# Designing a minibinder for a bacterial DUF1611 protein

This site offers a binder little continuous hydrophobic surface. Its loops and helices mix serines, glycines and histidines with acidic and basic groups and a few nonpolar side chains. The chemical problem is to cover the nonpolar patches without stranding the polar groups between them.

The target is a bacterial DUF1611 domain-containing protein, possibly one domain of a longer chain, and the binder is a helical miniprotein of 78 residues. All structures and binding effects described here are computed, and none has been measured.

Target sequence: MTPRLRVVDSITELRPGLDAGCLAVSGSHGGISSAQYAWAARPLLAVFNDAGVGKDRAGLAALPFLQGHGIAACTVGHHSARIGEARSTLDEGVISHCNERALALGAAPGQACAALIERLMGGAG

Starting binder: MTIKEFYNKFKKLDPFDIVVALERKVENGEVKLGSKKKKEEAKKLIKKAKKFFRENLELIFTGIEVLQKLLSEVEKLQ

The predicted pose of the binder on its target:
């Protein structure tokens, strides 16, 4: 069964119990509070904006957090996509950082987010 | 819902993410405004705030004052 795609400007739009196993492409930055909302929904993969990474790598905090909960996560570079706009993340985003589970799904820095999503939905991308 | 109820529900998020969540709740009618005109005014205020955060990325994490001003202005439109 092909995973559902959820394109949500805010990670809070994911629905616990309904969106489990989805590919979640969000406009949210990769902070720890955003990660907690993603965790509640149990997506197969969550994609965030890295927000320029920030002090102490705050824009990437979601990656180790979700890794520890068995969820693949990656970010797109803040220059490649408009933060807060998930369609931009999907259509224009370039992957900037990946946790280990995202790497295992075939995500890689430098890859177009659209190409990753197409491949995971069963496309020969 | 009221702005106070909204903030109570989402206050754990960083300031910019709260603004994006507000935008969605205004758009889908969960945060109700007093009229169609007030809803459009709220959307403009939200868009302006989002632009400000994008131009000042460090405030995504720390911009509580920008957020609180936006919330106060939108509350006046309910």
């Amino acid at each position: 069964m092909t995973p559902r795609l959820r394109v949500v400007d805010s990670i809070t739009e994911l629905r616990p119990g309904l969106d489990a196993g989805c590919l979640a492409v969000s406009g949210s930055h990769g902070g720890i509070s955003s990660a907690q909302y993603a965790w509640a929904a149990r997506p197969l993969l969550a994609v965030f904006n890295d927000a320029g990474v920030g002090k102490d790598r705050a824009g990437l905090a979601a990656l180790p957090f979700l890794q520890g909960h068995g969820i693949a996560a990656c970010t797109v570079g803040h220059h490649s996509a408009r933060i807060g706009e998930a369609r931009s993340t999907l259509d224009e985003g370039v992957i900037s950082h990946c946790n280990e589970r995202a790497l295992a799904l075939g995500a890689a820095p430098g890859q177009a987010c659209a190409a990753l999503i197409e491949r995971l939905m069963g496309g020969a991308g | 819902m009221t702005i106070k109820e909204f903030y109570n529900k989402f206050k754990k998020l960083d300031p910019f993410d709260i603004v994006v969540a507000l935008e969605r709740k205004v758009e889908n009618g969960e945060v109700k405004l007093g009229s169609k005109k007030k809803k459009e005014e709220a959307k403009k205020l939200i868009k302006k705030a989002k632009k400000f955060f994008r131009e000042n990325l460090e405030l995504i994490f720390t911009g509580i004052e920008v957020l609180q001003k936006l919330l106060s202005e939108v509350e006046k439109l309910q």

In the starting model, binder F10 and L13 lie against target T12 and Y37, while binder D14 and D17 hydrogen-bond to target H29. Binder F16, V20 and R54 gather around target I83 and G84, and binder L57, I60 and F61 cover a stretch that includes target H29, A58 and H78. Substitutions always refer to the binder. Each variant is compared with the parent sequence, meaning the best design up to that point.

## 1. V20L+L57F+E58G

V20L+L57F+E58G is predicted to weaken binding. In the binder's second helix, leucine 20 keeps target G84 but loses valine's contacts with D9 and S10. In the fourth, phenylalanine 57 extends from target H78 to A51 and I83. Position 58 has no steady contact, though glycine there could destabilize the helix. The causes cannot be separated, and the starting design remains the parent sequence.

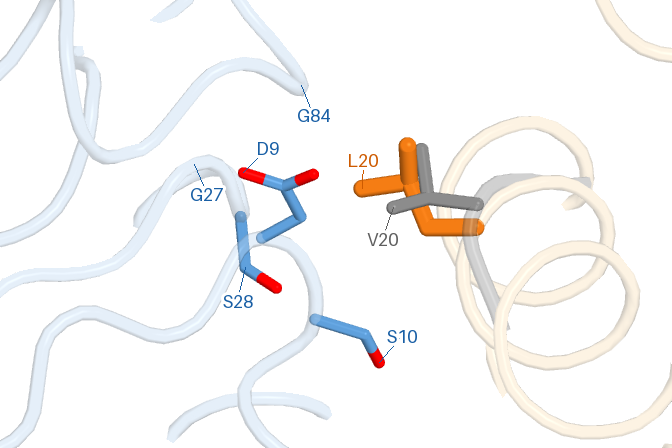
V20L near target D9, S10 and G84, with the old side chain gray, the new one orange and target residues blue. Each close-up shows one of several predicted models, with close polar atoms joined by dashes; some don't hold up in repeat predictions, and the text doesn't count them.

## 2. L13E+K50G+L57M

L13E+K50G+L57M ranks far worse, and the binder has no reliable placement on the target. Binder L13 normally rests among target T12, S33 and Y37, where a carboxylate may be costly to bury. Glycine 50 could also loosen the third helix, whose lysine only grazes target G84, and methionine replaces the leucine against target H78. None is retained.

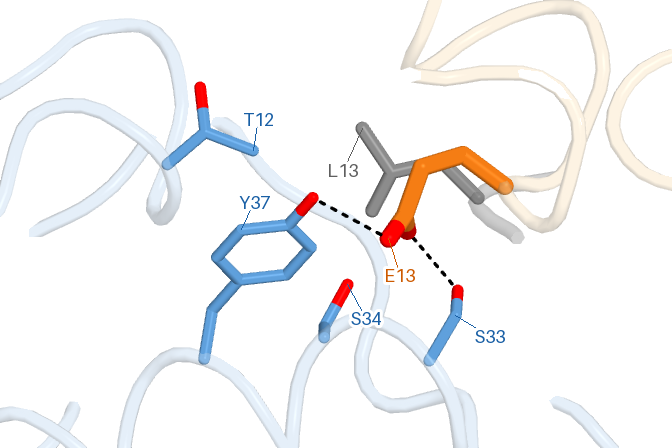
L13E beside target T12, S33, S34 and Y37.

## 3. I3V+D17E+L57F

I3V+D17E+L57F is predicted to improve binding and becomes the parent sequence. Glutamate 17 trades aspartate's hydrogen bonds to target H29 and S34 for one to S28, and lies along S28 and H29. Phenylalanine 57 again adds target A51 and I83 to its H78 contact, and binder D14 gains a hydrogen bond to target S33. Position 3 makes no steady contact. Longer reach at 17 or broader coverage at 57 may help, but neither is isolated.

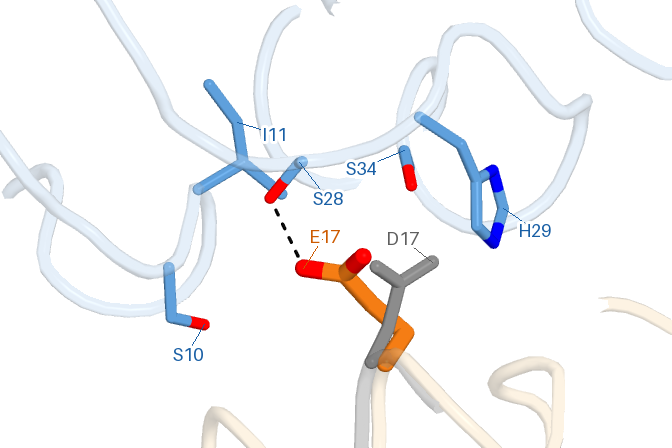
D17E near target S28, H29 and S34.

## 4. F10Y+F16M+R24F

F10Y+F16M+R24F is predicted to be very harmful, leaving no dependable bound structure, and is dropped. A hydroxyl is added to the ring that meets target T12 and Y37, and a flexible chain replaces the ring covering target I83 and G84. Phenylalanine 24 also cannot maintain arginine's salt bridge with target E13. Any of these changes could contribute.

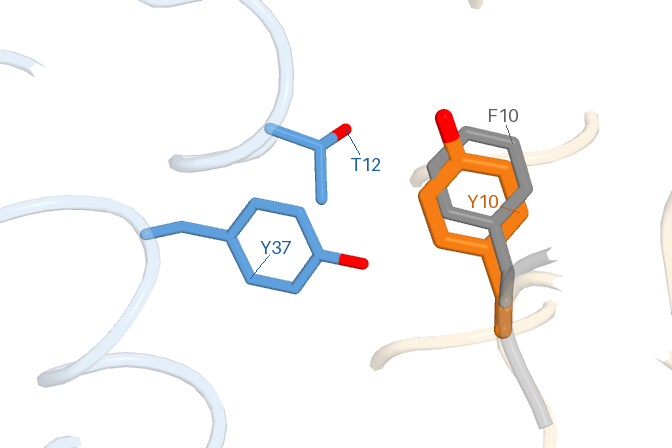
F10Y next to target T12 and Y37.

## 5. F10N+K12R+R54E

With F10N+K12R+R54E, predicted binding is greatly diminished and the binder's position becomes uncertain. Asparagine 10 offers little nonpolar surface to target T12 and Y37. Glutamate 54 removes a positive charge near target R82, but also the group that donates a hydrogen bond to the target I83 backbone. K12R conserves the charge of a loop residue that just brushes target S33. The parent sequence stands.

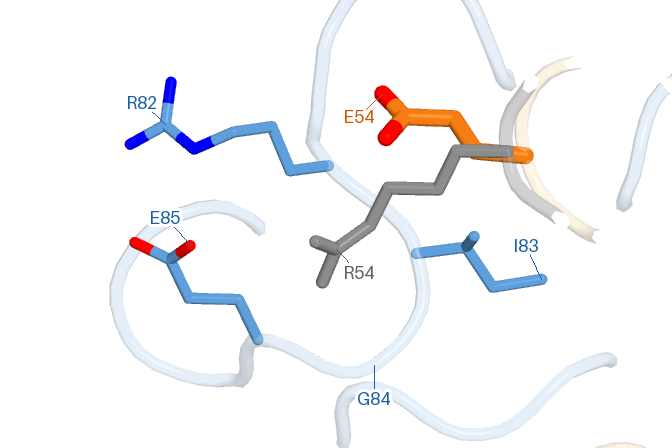
R54E alongside target R82, I83, G84 and E85.

## 6. I60L

I60L is predicted to strengthen binding and is carried forward. In the binder's fourth helix, isoleucine contacts target H29, whereas leucine settles against target A51 and I83. The two side chains have the same volume, so shape is the likely reason: branching farther from the backbone seems to let leucine reach a more nonpolar patch.

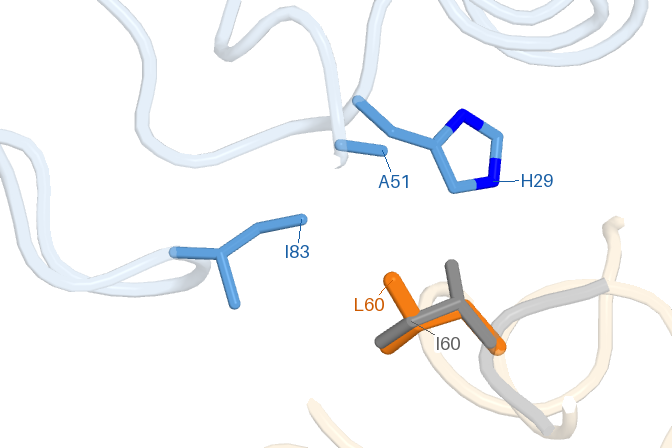
I60L among target H29, A51 and I83.

## 7. V20L+L59A+E65R

V20L+L59A+E65R ranks worse and is set aside. Leucine 20 holds target S10 and G84 but gives up D9, while binder R54 gains a salt bridge with target E85. Positions 59 and 65 have no steady target contact before or after. The contacts do not clearly explain the loss, which could arise within the binder's own fold.

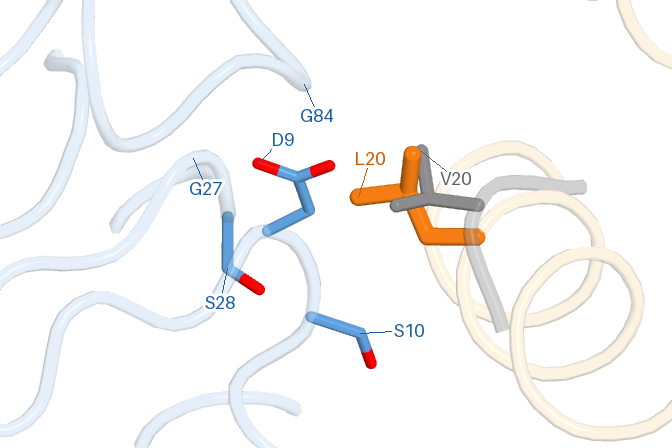
V20L near target D9, S10 and G84.

## 8. F10Y+V20L+L60P

F10Y+V20L+L60P is predicted to impair binding severely, and no trustworthy complex emerges. Proline is the strongest suspect, since it removes the leucine against target A51 and I83 and interrupts backbone hydrogen bonding in the fourth helix. The changes facing target Y37 and G84, at binder positions 10 and 20, may add to the damage. All are discarded.

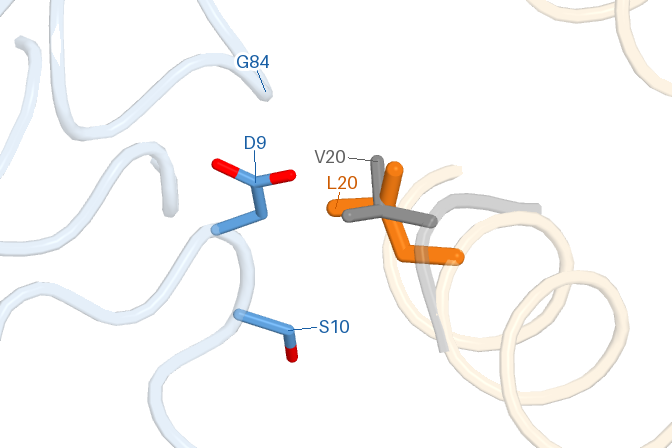
V20L with target D9, S10 and G84.

## 9. F52Y

F52Y is predicted to be harmless, ranking about level with the parent sequence, which is kept. Neither ring makes steady target contact from this position in the third helix. Binder L60 loses its contact with target A51, suggesting that this contact alone can lapse at little cost.

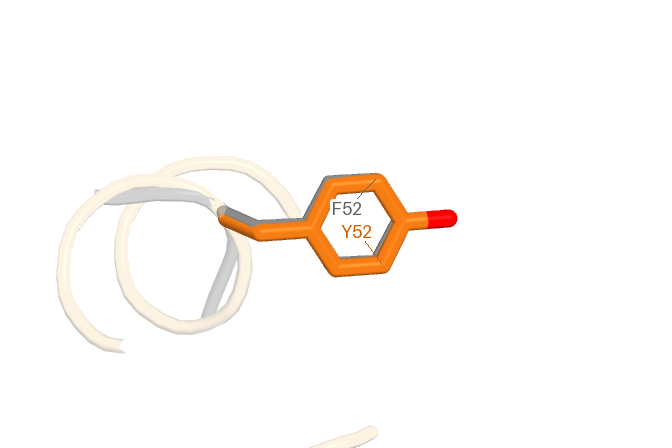
F52Y, with no target residue close enough to be drawn.

## 10. F16L+E17D+L60R

F16L+E17D+L60R ranks far worse and is rejected, with no convincing binding arrangement. Leucine 16 offers less surface to target I83 and G84, and aspartate 17 shortens the side chain that reaches target S28 and H29. Arginine 60 brings a bulky charge to nonpolar target A51 and I83. Because the starting design forms a complex with aspartate 17, the other substitutions seem likelier causes.

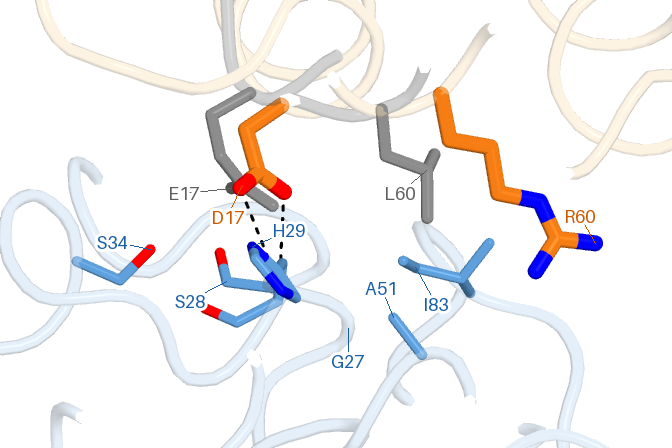
E17D and L60R with target S28, H29, A51 and I83.

## 11. F61Y

F61Y is predicted to diminish binding, so phenylalanine stays. In the parent sequence this fourth-helix ring touches target H29, A51 and A58, and tyrosine keeps H29 and A58 only. Binder D14 also loses a hydrogen bond to target S33, and binder L60 slips off target A51. The added hydroxyl may be hard to accommodate without shifting neighboring parts of the interface.

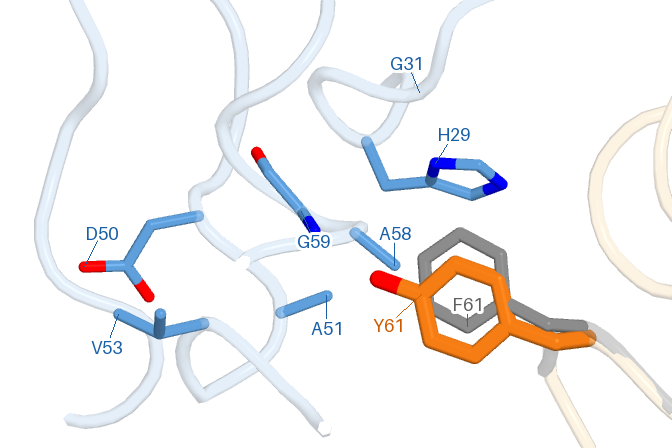
F61Y among target H29, A51, A58 and G59.

## 12. F57Q

F57Q is predicted to be harmful and is not adopted. Glutamine hydrogen-bonds to target H78 but surrenders the ring's packing against A51, H78 and I83, and binder L60 again loses target A51. An exposed hydrogen bond competes with water, so it probably repays less than the nonpolar coverage it replaces.

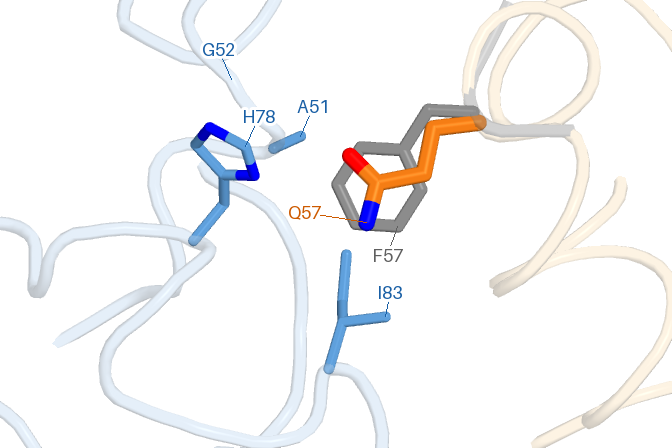
F57Q beside target A51, H78 and I83.

## 13. D14H

D14H is predicted to weaken binding sharply, and the parent sequence is unchanged. From the loop between the binder's first two helices, aspartate hydrogen-bonds to target H29 and S33, and its backbone also bonds to S33. Histidine still touches H29 but makes none of these bonds, and binder L60 loses target I83. A carboxylate appears much better suited than an imidazole to this cluster of polar groups.

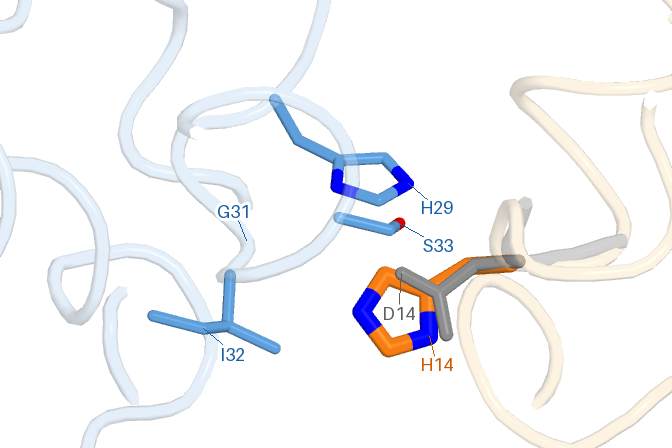
D14H near target H29, G31, I32 and S33.

## 14. F57I

F57I leaves predicted binding about the same, and phenylalanine is retained. Isoleucine preserves contact with target A51 and H78 while losing I83. Taken with the glutamine variant, this suggests that binder position 57 needs nonpolar bulk over A51 and H78, and that an aromatic ring is optional.

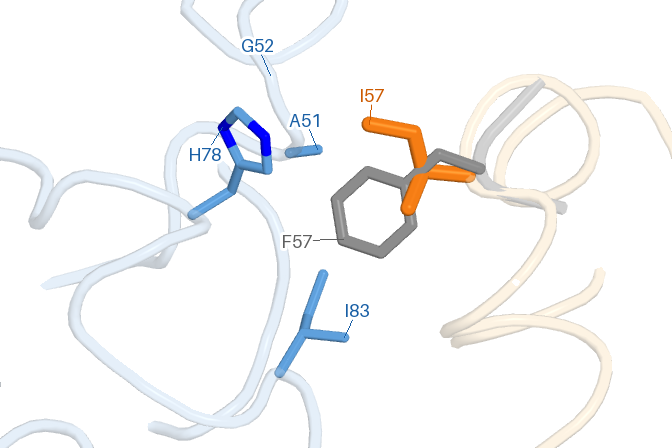
F57I beside target A51, H78 and I83.

## 15. R54L

R54L ranks far worse, so arginine stays. From the third helix, it lies along target R82 and I83 and hydrogen-bonds to the I83 backbone. Leucine makes only glancing contact with I83, and binder L60 loses that target residue too. Arginine's reach and hydrogen bond apparently outweigh any repulsion from target R82.

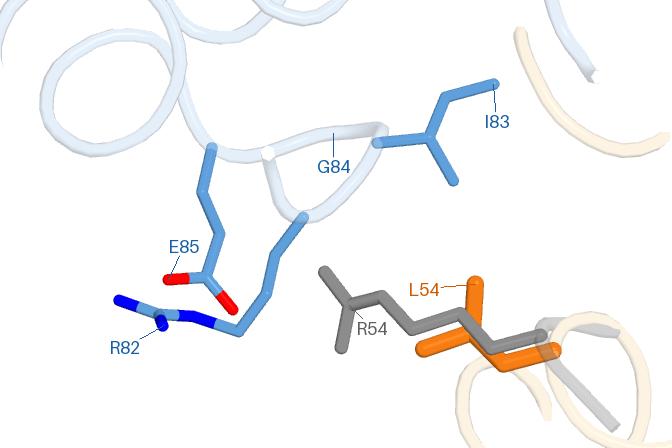
R54L alongside target R82, I83, G84 and E85.

## 16. K12I+D14E+V20L

K12I+D14E+V20L is predicted to boost binding and becomes the parent sequence. Glutamate 14 keeps a carboxylate against target H29 and hydrogen-bonds to target S33, including its backbone, although the bond to H29 is gone. Isoleucine 12 only skims target S33 and Q36. Leucine 20 contacts target S10 and G84, and binder R54 gains a salt bridge with target E85.

Those last features also occur in variant 7, which ranks worse than its own parent sequence. The loop substitutions may therefore matter here, but none of the changes is tested alone.

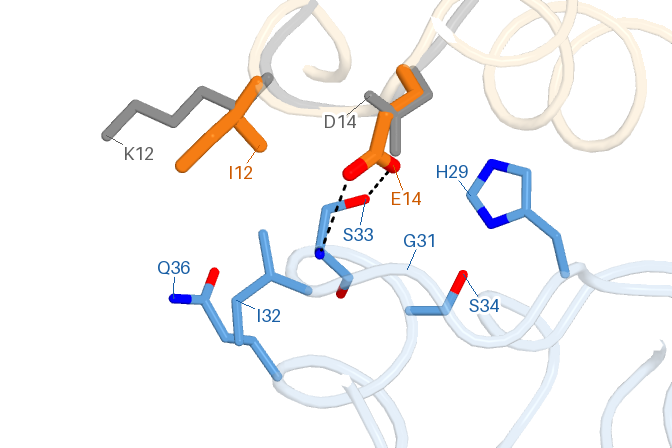
D14E and K12I near target H29, S33 and Q36.

## 17. L20K

L20K is predicted to impair binding greatly and is not kept. Lysine forms a salt bridge with target D9 and a hydrogen bond to the target G84 backbone, while losing leucine's contact with S10. The new contacts look favorable and do not by themselves explain the outcome. Stripping water from a charged amine in this position may cost more than they return.

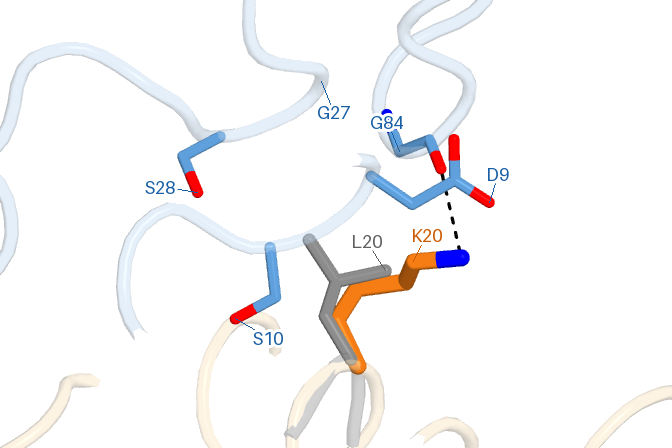
L20K among target D9, S10 and G84.

## 18. L60F

L60F ranks far worse, and leucine remains. The ring still meets target A51 and I83, but binder F57 loses both, and binder L20 loses target S10. Phenylalanine seems too large for this shared patch, holding its own contacts at the expense of others.

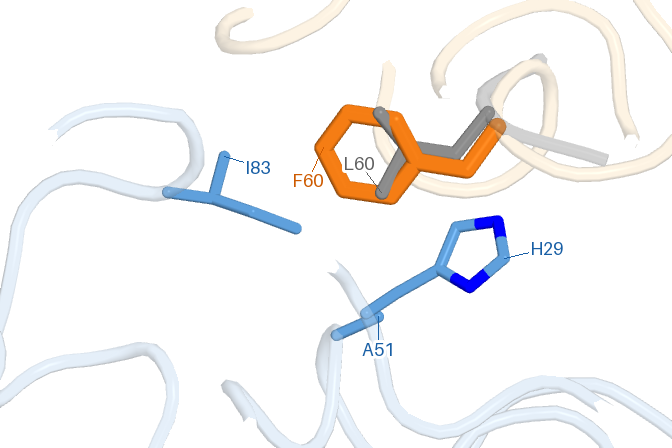
L60F among target H29, A51 and I83.

## 19. F10Y+K25L+L59A

F10Y+K25L+L59A is predicted to diminish binding and is dropped. Tyrosine 10 keeps target T12 but loses Y37, while positions 25 and 59 have no steady target contact. The lost aromatic contact is a plausible cause. However, L59A also appears in variant 7, so an effect on the binder's fold remains possible.

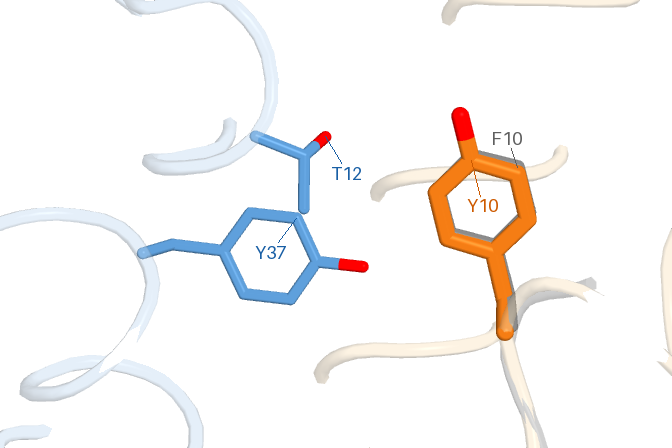
F10Y next to target T12 and Y37.

## The resulting design

The best design is variant 16, which carries I3V+K12I+D14E+D17E+V20L+L57F+I60L. It ranks far better than the starting binder, and its interface is predicted with confidence.

Final binder: MTVKEFYNKFKILEPFEIVLALERKVENGEVKLGSKKKKEEAKKLIKKAKKFFRENFELLFTGIEVLQKLLSEVEKLQ

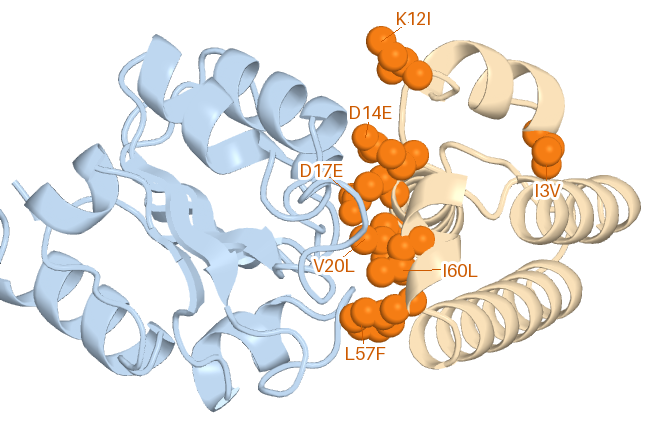
The whole final complex, with the target pale blue, the binder pale orange and side chains that differ from the start as orange spheres.

## What this target wants from a binder

The predictions favor closely fitted nonpolar side chains around target A51, H78 and I83. Binder position 60 does best with leucine, position 57 accepts phenylalanine or isoleucine, and position 61 prefers phenylalanine to tyrosine. Binder F10 and L13 cover target T12 and Y37, and binder F16 covers target I83 and G84, although these positions are only changed in combination.

On the polar side, the predictions favor a carboxylate at binder position 14, facing target H29 and S33, and arginine at 54, reaching the target I83 backbone and E85. The best design also places binder E17 against target S28 and H29 and pairs binder R24 with target E13, with less direct evidence for each. Binder position 20 suits valine or leucine over target S10 and G84.

The modelled results argue against a ring at binder position 60, glutamine at 57, histidine at 14, leucine at 54 and lysine at 20. Glycine or proline within the binder's helices also appears only in variants that rank worse. At positions 20 and 57, replacing nonpolar packing with a new salt bridge or hydrogen bond is predicted to be a poor trade.